Interviewer: An arginine projects from a helix at this site on a response regulator transcription factor from Actinomyces israelii. Our binder is an antibody Fv, numbered sequentially along each chain.

The target is: MGAAARGETVPGVDWAAALDADGDFVKEHLTSTEARVLACYASGATSTAVAQEMGLSPCTVNTYVSRIRDKYRAVGRPVCSRVDLFRRAVEDGLLPCVCCS

The starting design is: VH: EVQLQESGPSLVKPSQTLSLTCSVTGDSSSISEWSWIRKFPGNKLEYMGYIFLGGLINYHPSLKSRISITRDTSKNQYYLQLNSVTTEDTATYYCARSQLAYWGQGTSVTVSS VL: DIVLTQSPATLSVTPGDSVSLSCRASQSIGDELHWYQQKSHESPRLLIKYASTLHSGIPSRFSGSGSGTDFTLSINSVETEDFGMYFCQQTYSLPDTFGGGTKLEIK

How does it meet that arginine?

Designer: Target R36 lies against heavy Y50 and F52, with salt bridges to heavy E33 and light D96. All structures and binding outcomes here are computed, with no measurement to confirm them.

Interviewer: Where does a variant with heavy S98->R, light S93->R and light D96->E land relative to the start?

Designer: On par, by prediction. Heavy R98 turns a hydrogen bond with target E53 into a salt bridge, while light E96 keeps target S32 but loses R36. Light R93 finds no steady partner, and the pose shifts. Gains and losses may cancel, so the start remains the incumbent.

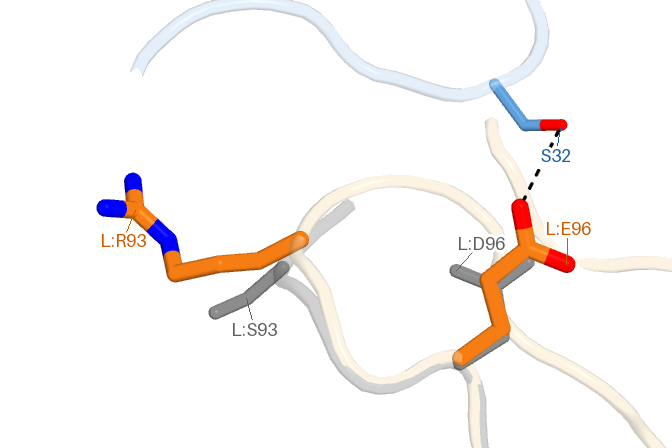
Light D96->E and S93->R near target S32, with old side chains gray, new ones orange and target residues blue. Only one of the repeated predictions is pictured each time, with dashes for its possible hydrogen bonds; the text follows the consensus of the predictions, so the two can differ.

Interviewer: Is light D96->T, in CDR-L3, a neutral change?

Designer: No, it's predicted to be severely detrimental. Aspartate links target S32 and R36; with threonine, no reliable pose emerges. Its branched side chain probably cannot bridge them.

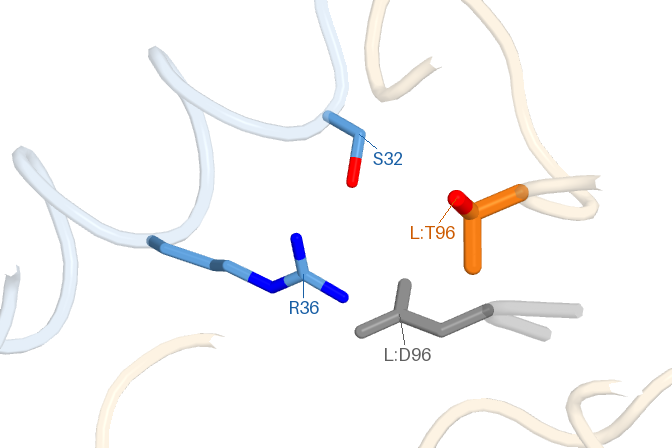
Light D96->T with target S32 and R36.

Interviewer: How would heavy L56->Y, in CDR-H2, alter engagement?

Designer: It strengthens modelled engagement and becomes the incumbent. Leucine lies against target L19 and L94; tyrosine, in a shifted pose, covers target A39 and L94. The broad ring may fit that nonpolar patch better.

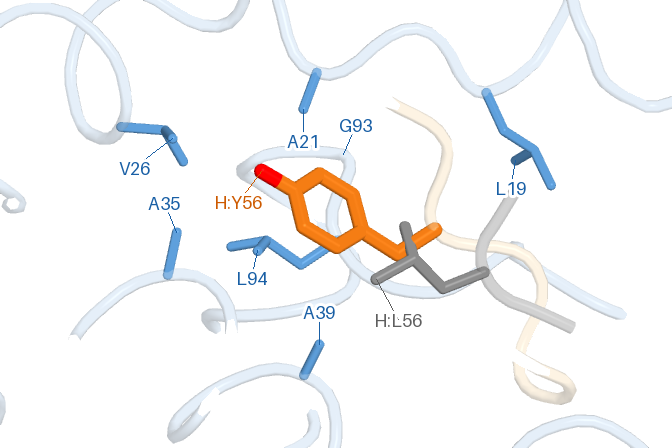
Heavy L56->Y among target L19, A39 and L94.

Interviewer: Do heavy G54->S, Y56->L and Q99->N together improve binding?

Designer: No, predicted binding is much worse. They remove the ring from target A39 and L94, shorten the side chain against target R36 and M54, and put a hydroxyl near target L95 and P96. The pose becomes too uncertain to assign blame.

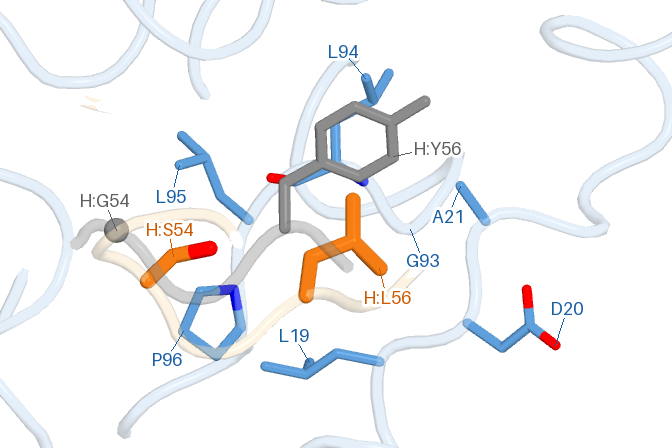
Heavy Y56->L and G54->S overlaid on the earlier pose, near target L94, L95 and P96.

Interviewer: How would you describe the impact of light D96->N?

Designer: Negligible, the prediction says, so we keep aspartate. Asparagine still hydrogen-bonds to target S32 and now meets R36 with a hydrogen bond instead of a salt bridge. That suggests shape and polarity matter more than charge here.

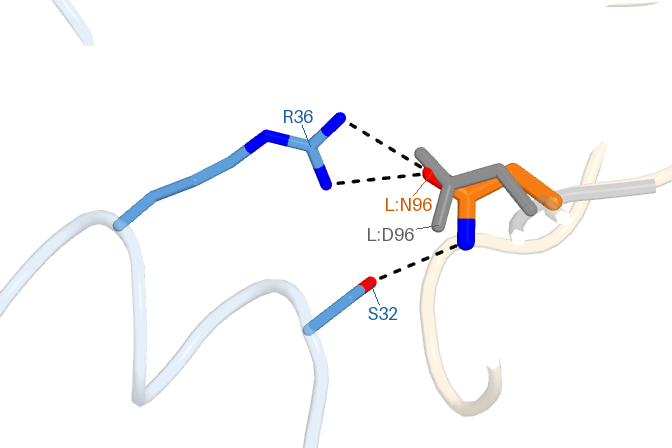
Light D96->N with target S32 and R36.

Interviewer: True or false: combining heavy E33->L, heavy G54->F and light L94->W loosens binding.

Designer: False; it's predicted to bind far more tightly, making it the incumbent. In CDR-H1, heavy L33 gives up the salt bridge but still rests against target R36 and keeps its backbone bond to E53. Heavy F54, like the glycine, only grazes target P96. Light W94 exchanges packing for a backbone hydrogen bond to target S32.

The pose shifts, with heavy Q99 now hydrogen-bonding to R36 and light K49 and Y50 meeting target G55. No single change can take the credit.

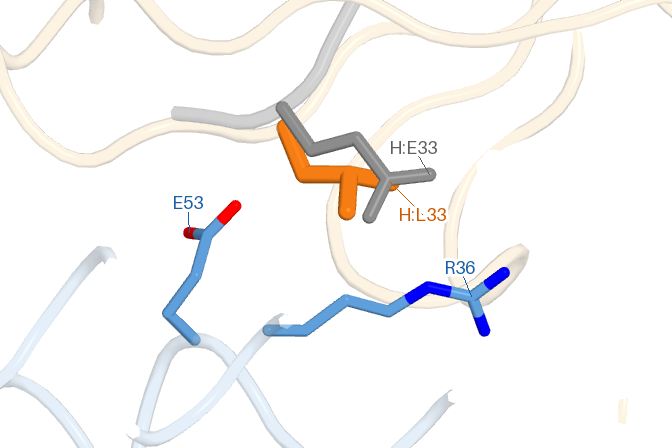
Heavy E33->L with target R36 and E53.

Interviewer: Where does light D96->Y land relative to this incumbent?

Designer: Far below it, as modelled. Tyrosine holds target S32 but loses the salt bridge, and heavy Y50 and Q99 also lose contacts with R36. The ring's bulk probably displaces the arrangement.

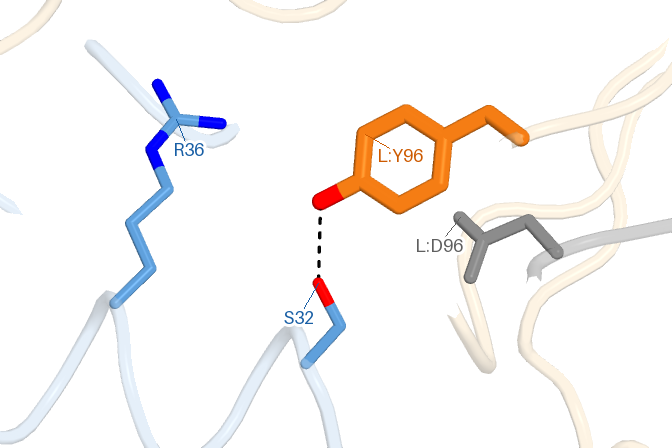
Light D96->Y with target S32 and R36.

Interviewer: Is light D96->V neutral?

Designer: No, the computed penalty is large. Valine's side chain cannot hydrogen-bond, and it holds neither target S32 nor R36. The pose shifts, with the same heavy-chain losses at R36.

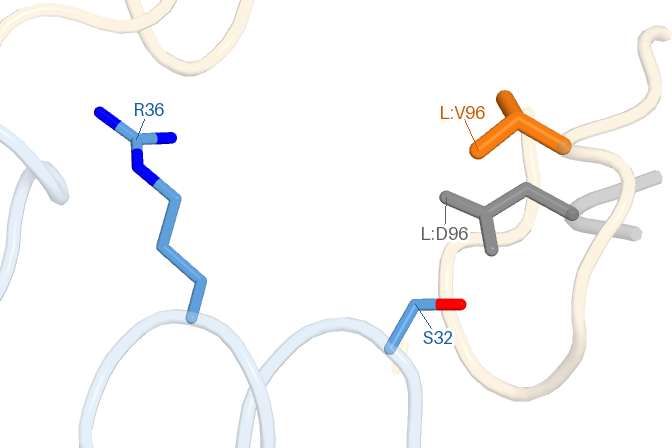
Light D96->V with target S32 and R36.

Interviewer: How would heavy Y50->S, F52->Y and S98->T affect engagement?

Designer: They greatly weaken it in the prediction. Heavy S50 no longer reaches target R36, heavy Y52 trades target C40 for A35, and heavy T98 keeps target E53 while adding M54. Losing a ring against the arginine is a plausible cause, though it isn't isolated.

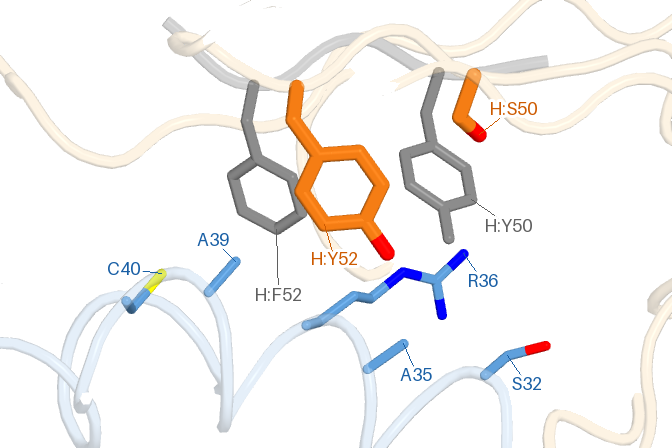
Heavy F52->Y and Y50->S near target A35, R36, A39 and C40.

Interviewer: Does combining heavy L33->E, Y56->L and S98->G improve binding?

Designer: No, expected binding is worse. Heavy E33 restores its salt bridge to target R36 and heavy L56 still touches target L94, but glycine forfeits the serine's hydrogen bond to target E53. The regained charge pair apparently cannot offset the rest.

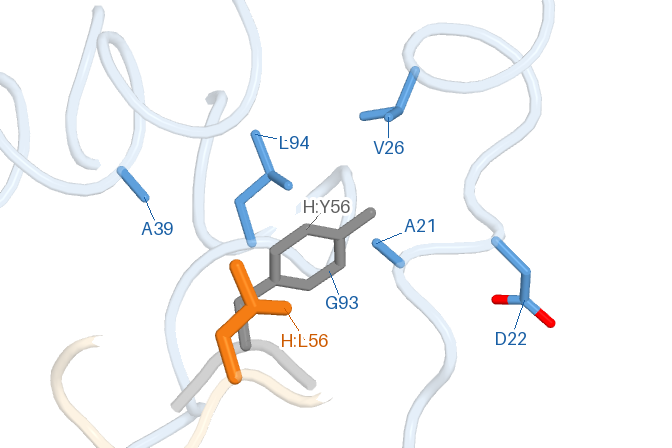
Heavy Y56->L near target A39 and L94.

Interviewer: What's the impact of heavy S32->R, L33->R and Q99->I?

Designer: Negative, most likely, going by the model. Heavy R32 gains a salt bridge to target E53, but heavy R33 brings positive charge beside target R36. Heavy I99 keeps target M54 while losing glutamine's hydrogen bonds to T33 and R36. Repulsion and lost bonds could both contribute.

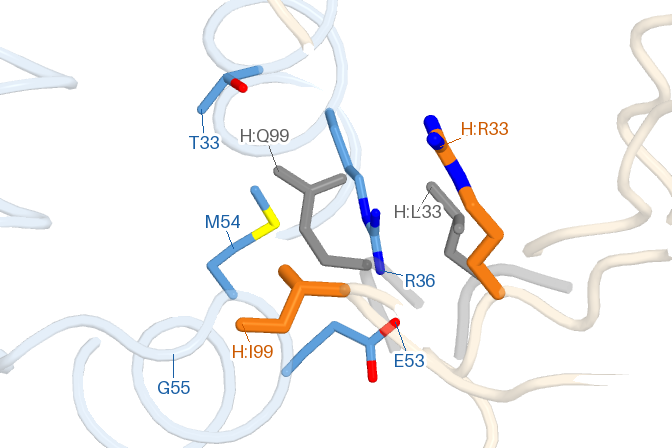
Heavy Q99->I and L33->R near target T33, R36, E53 and M54.

Interviewer: True or false: heavy Q99->P, in CDR-H3, binds less tightly than the incumbent.

Designer: True, by prediction. Proline nestles against target R36 and M54 but cannot replace the hydrogen bonds to target T33 and R36. Neighbouring heavy S98 also loses its bond to target E53. Packing alone seems insufficient here.

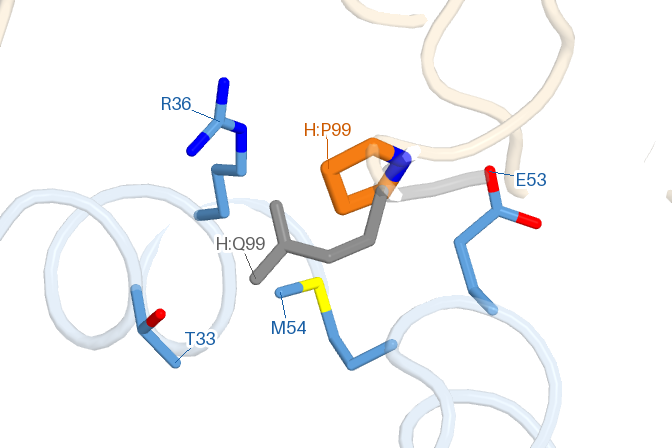
Heavy Q99->P with target T33, R36, E53 and M54.

Interviewer: Where does heavy A101->M land?

Designer: Above the incumbent in predicted binding, and it takes over. Alanine makes no lasting contact, whereas methionine reaches from CDR-H3 to target G55. Glycine leaves backbone exposed, which a long, flexible side chain can plausibly cover.

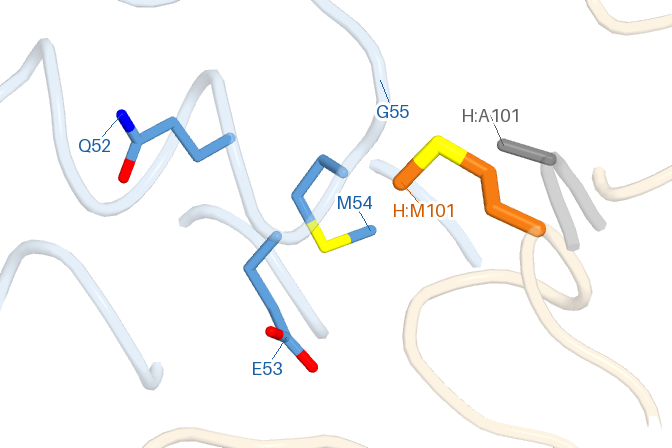
Heavy A101->M near target M54 and G55.

Interviewer: Is combining heavy Y56->L, heavy M101->K and light D96->E neutral?

Designer: No, it's computed to be very damaging. It alters the contacts with target L94, G55, S32 and R36 at once, and no dependable pose results. Light E96 was tolerated in a different combination, so the cause remains unclear.

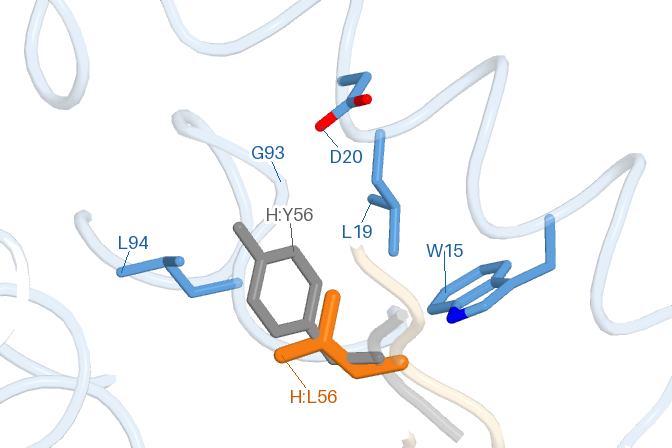
Heavy Y56->L overlaid on the earlier pose, near target L19 and L94.

Interviewer: How would heavy S32->A alter engagement?

Designer: Predicted engagement is essentially unchanged, so serine stays. Both residues merely brush target E53, suggesting the hydroxyl contributes little in this pose.

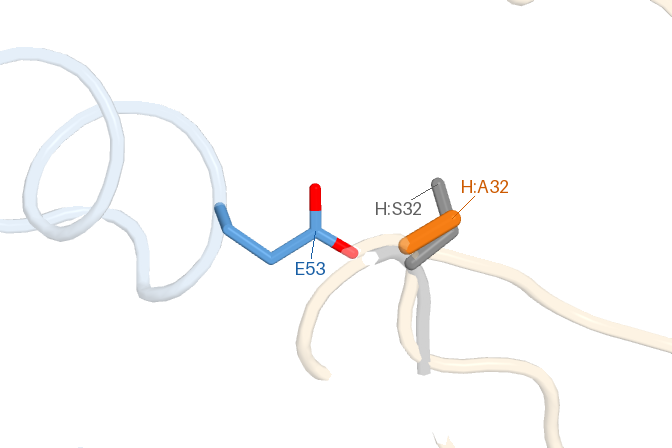
Heavy S32->A beside target E53.

Interviewer: Do heavy F52->Y, heavy I57->T and light Y92->F improve binding?

Designer: No, modelled binding is worse. Heavy Y52 gains a hydrogen bond to target S43 but leaves R36, and heavy L53 loses target A39 and C40. Heavy 57 has no stable contact either way, and light F92 preserves the contacts with target T31 and S32. The hydroxyl may draw the ring out of place, but these changes aren't separated.

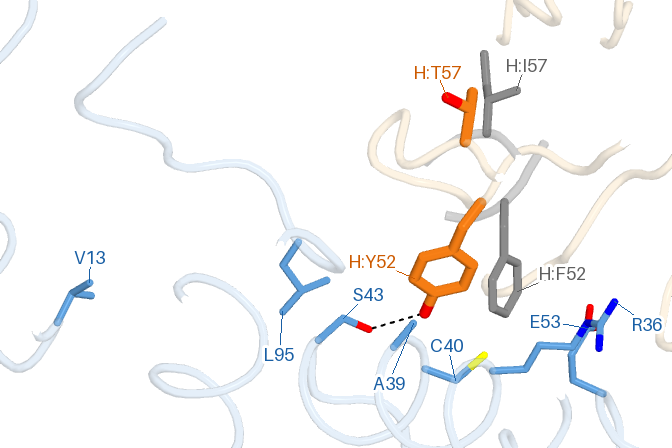
Heavy F52->Y and I57->T near target R36, A39, C40 and S43.

Interviewer: How would you describe light D31->S, in CDR-L1?

Designer: Its expected effect is negligible, and it isn't kept. Aspartate only skims target Y64 and serine has no steady partner, so this position looks peripheral.

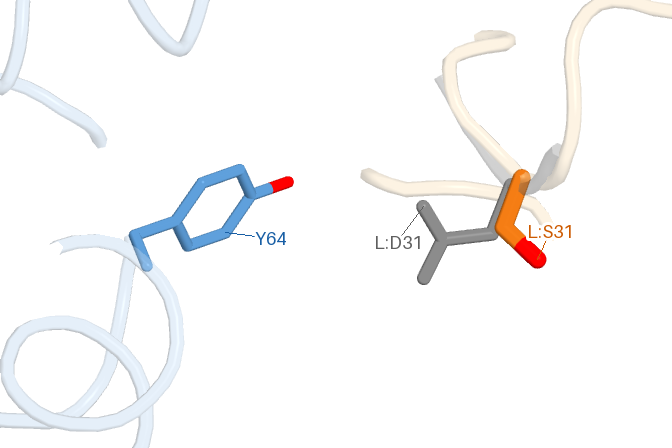
Light D31->S near target Y64.

Interviewer: True or false: heavy L53->F binds less tightly than the incumbent.

Designer: False; predicted binding is roughly equal, and leucine stays. Phenylalanine gives up target A39 and C40, but heavy F54 and I31, respectively, pick them up, which may compensate.

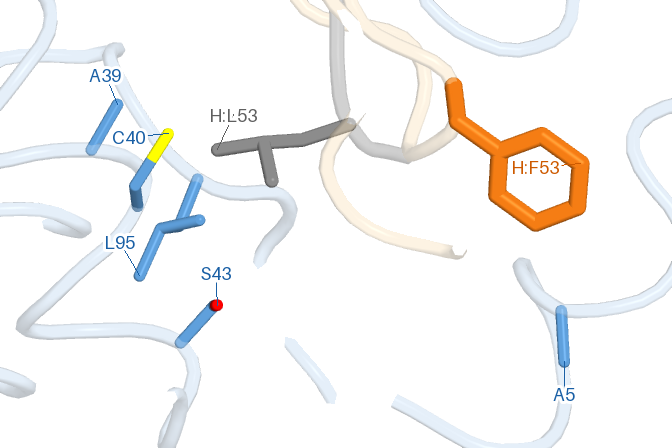
Heavy L53->F near target A39, C40 and S43.

Interviewer: Which design is best overall?

Designer: The one carrying heavy E33->L, G54->F, L56->Y and A101->M with light L94->W. It has a confidently modelled interface and is predicted to bind far better than the start.

Its sequence is: VH: EVQLQESGPSLVKPSQTLSLTCSVTGDSSSISLWSWIRKFPGNKLEYMGYIFLFGYINYHPSLKSRISITRDTSKNQYYLQLNSVTTEDTATYYCARSQLMYWGQGTSVTVSS VL: DIVLTQSPATLSVTPGDSVSLSCRASQSIGDELHWYQQKSHESPRLLIKYASTLHSGIPSRFSGSGSGTDFTLSINSVETEDFGMYFCQQTYSWPDTFGGGTKLEIK

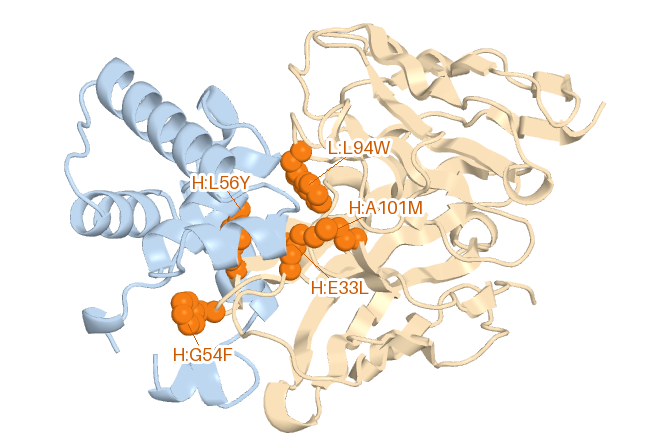
The final complex, target pale blue and binder pale orange, with side chains that differ from the start as orange spheres.

Interviewer: What does this target want from a binder?

Designer: The predictions favor surrounding target R36 with both packing and hydrogen bonds: aromatic heavy Y50 and F52, nonpolar heavy L33, polar heavy Q99, and a compact aspartate or asparagine at light 96 that also reaches target S32. Light E32, T91, Y92 and W94 hold the target's T31 to T33 stretch, largely through hydrogen bonds, while heavy S98 bonds to target E53.

Around that core, they favor tyrosine at heavy 56 against target L94 and methionine at heavy 101 over target G55. Heavy F54 covers target L95 and P96, though it was introduced alongside heavy L33 and light W94, so their individual value is uncertain.

They disfavor branched or aromatic residues at light 96 and proline at heavy 99. With less certainty, they also argue against shrinking heavy Y50, adding a hydroxyl to heavy F52, or placing positive charge beside target R36.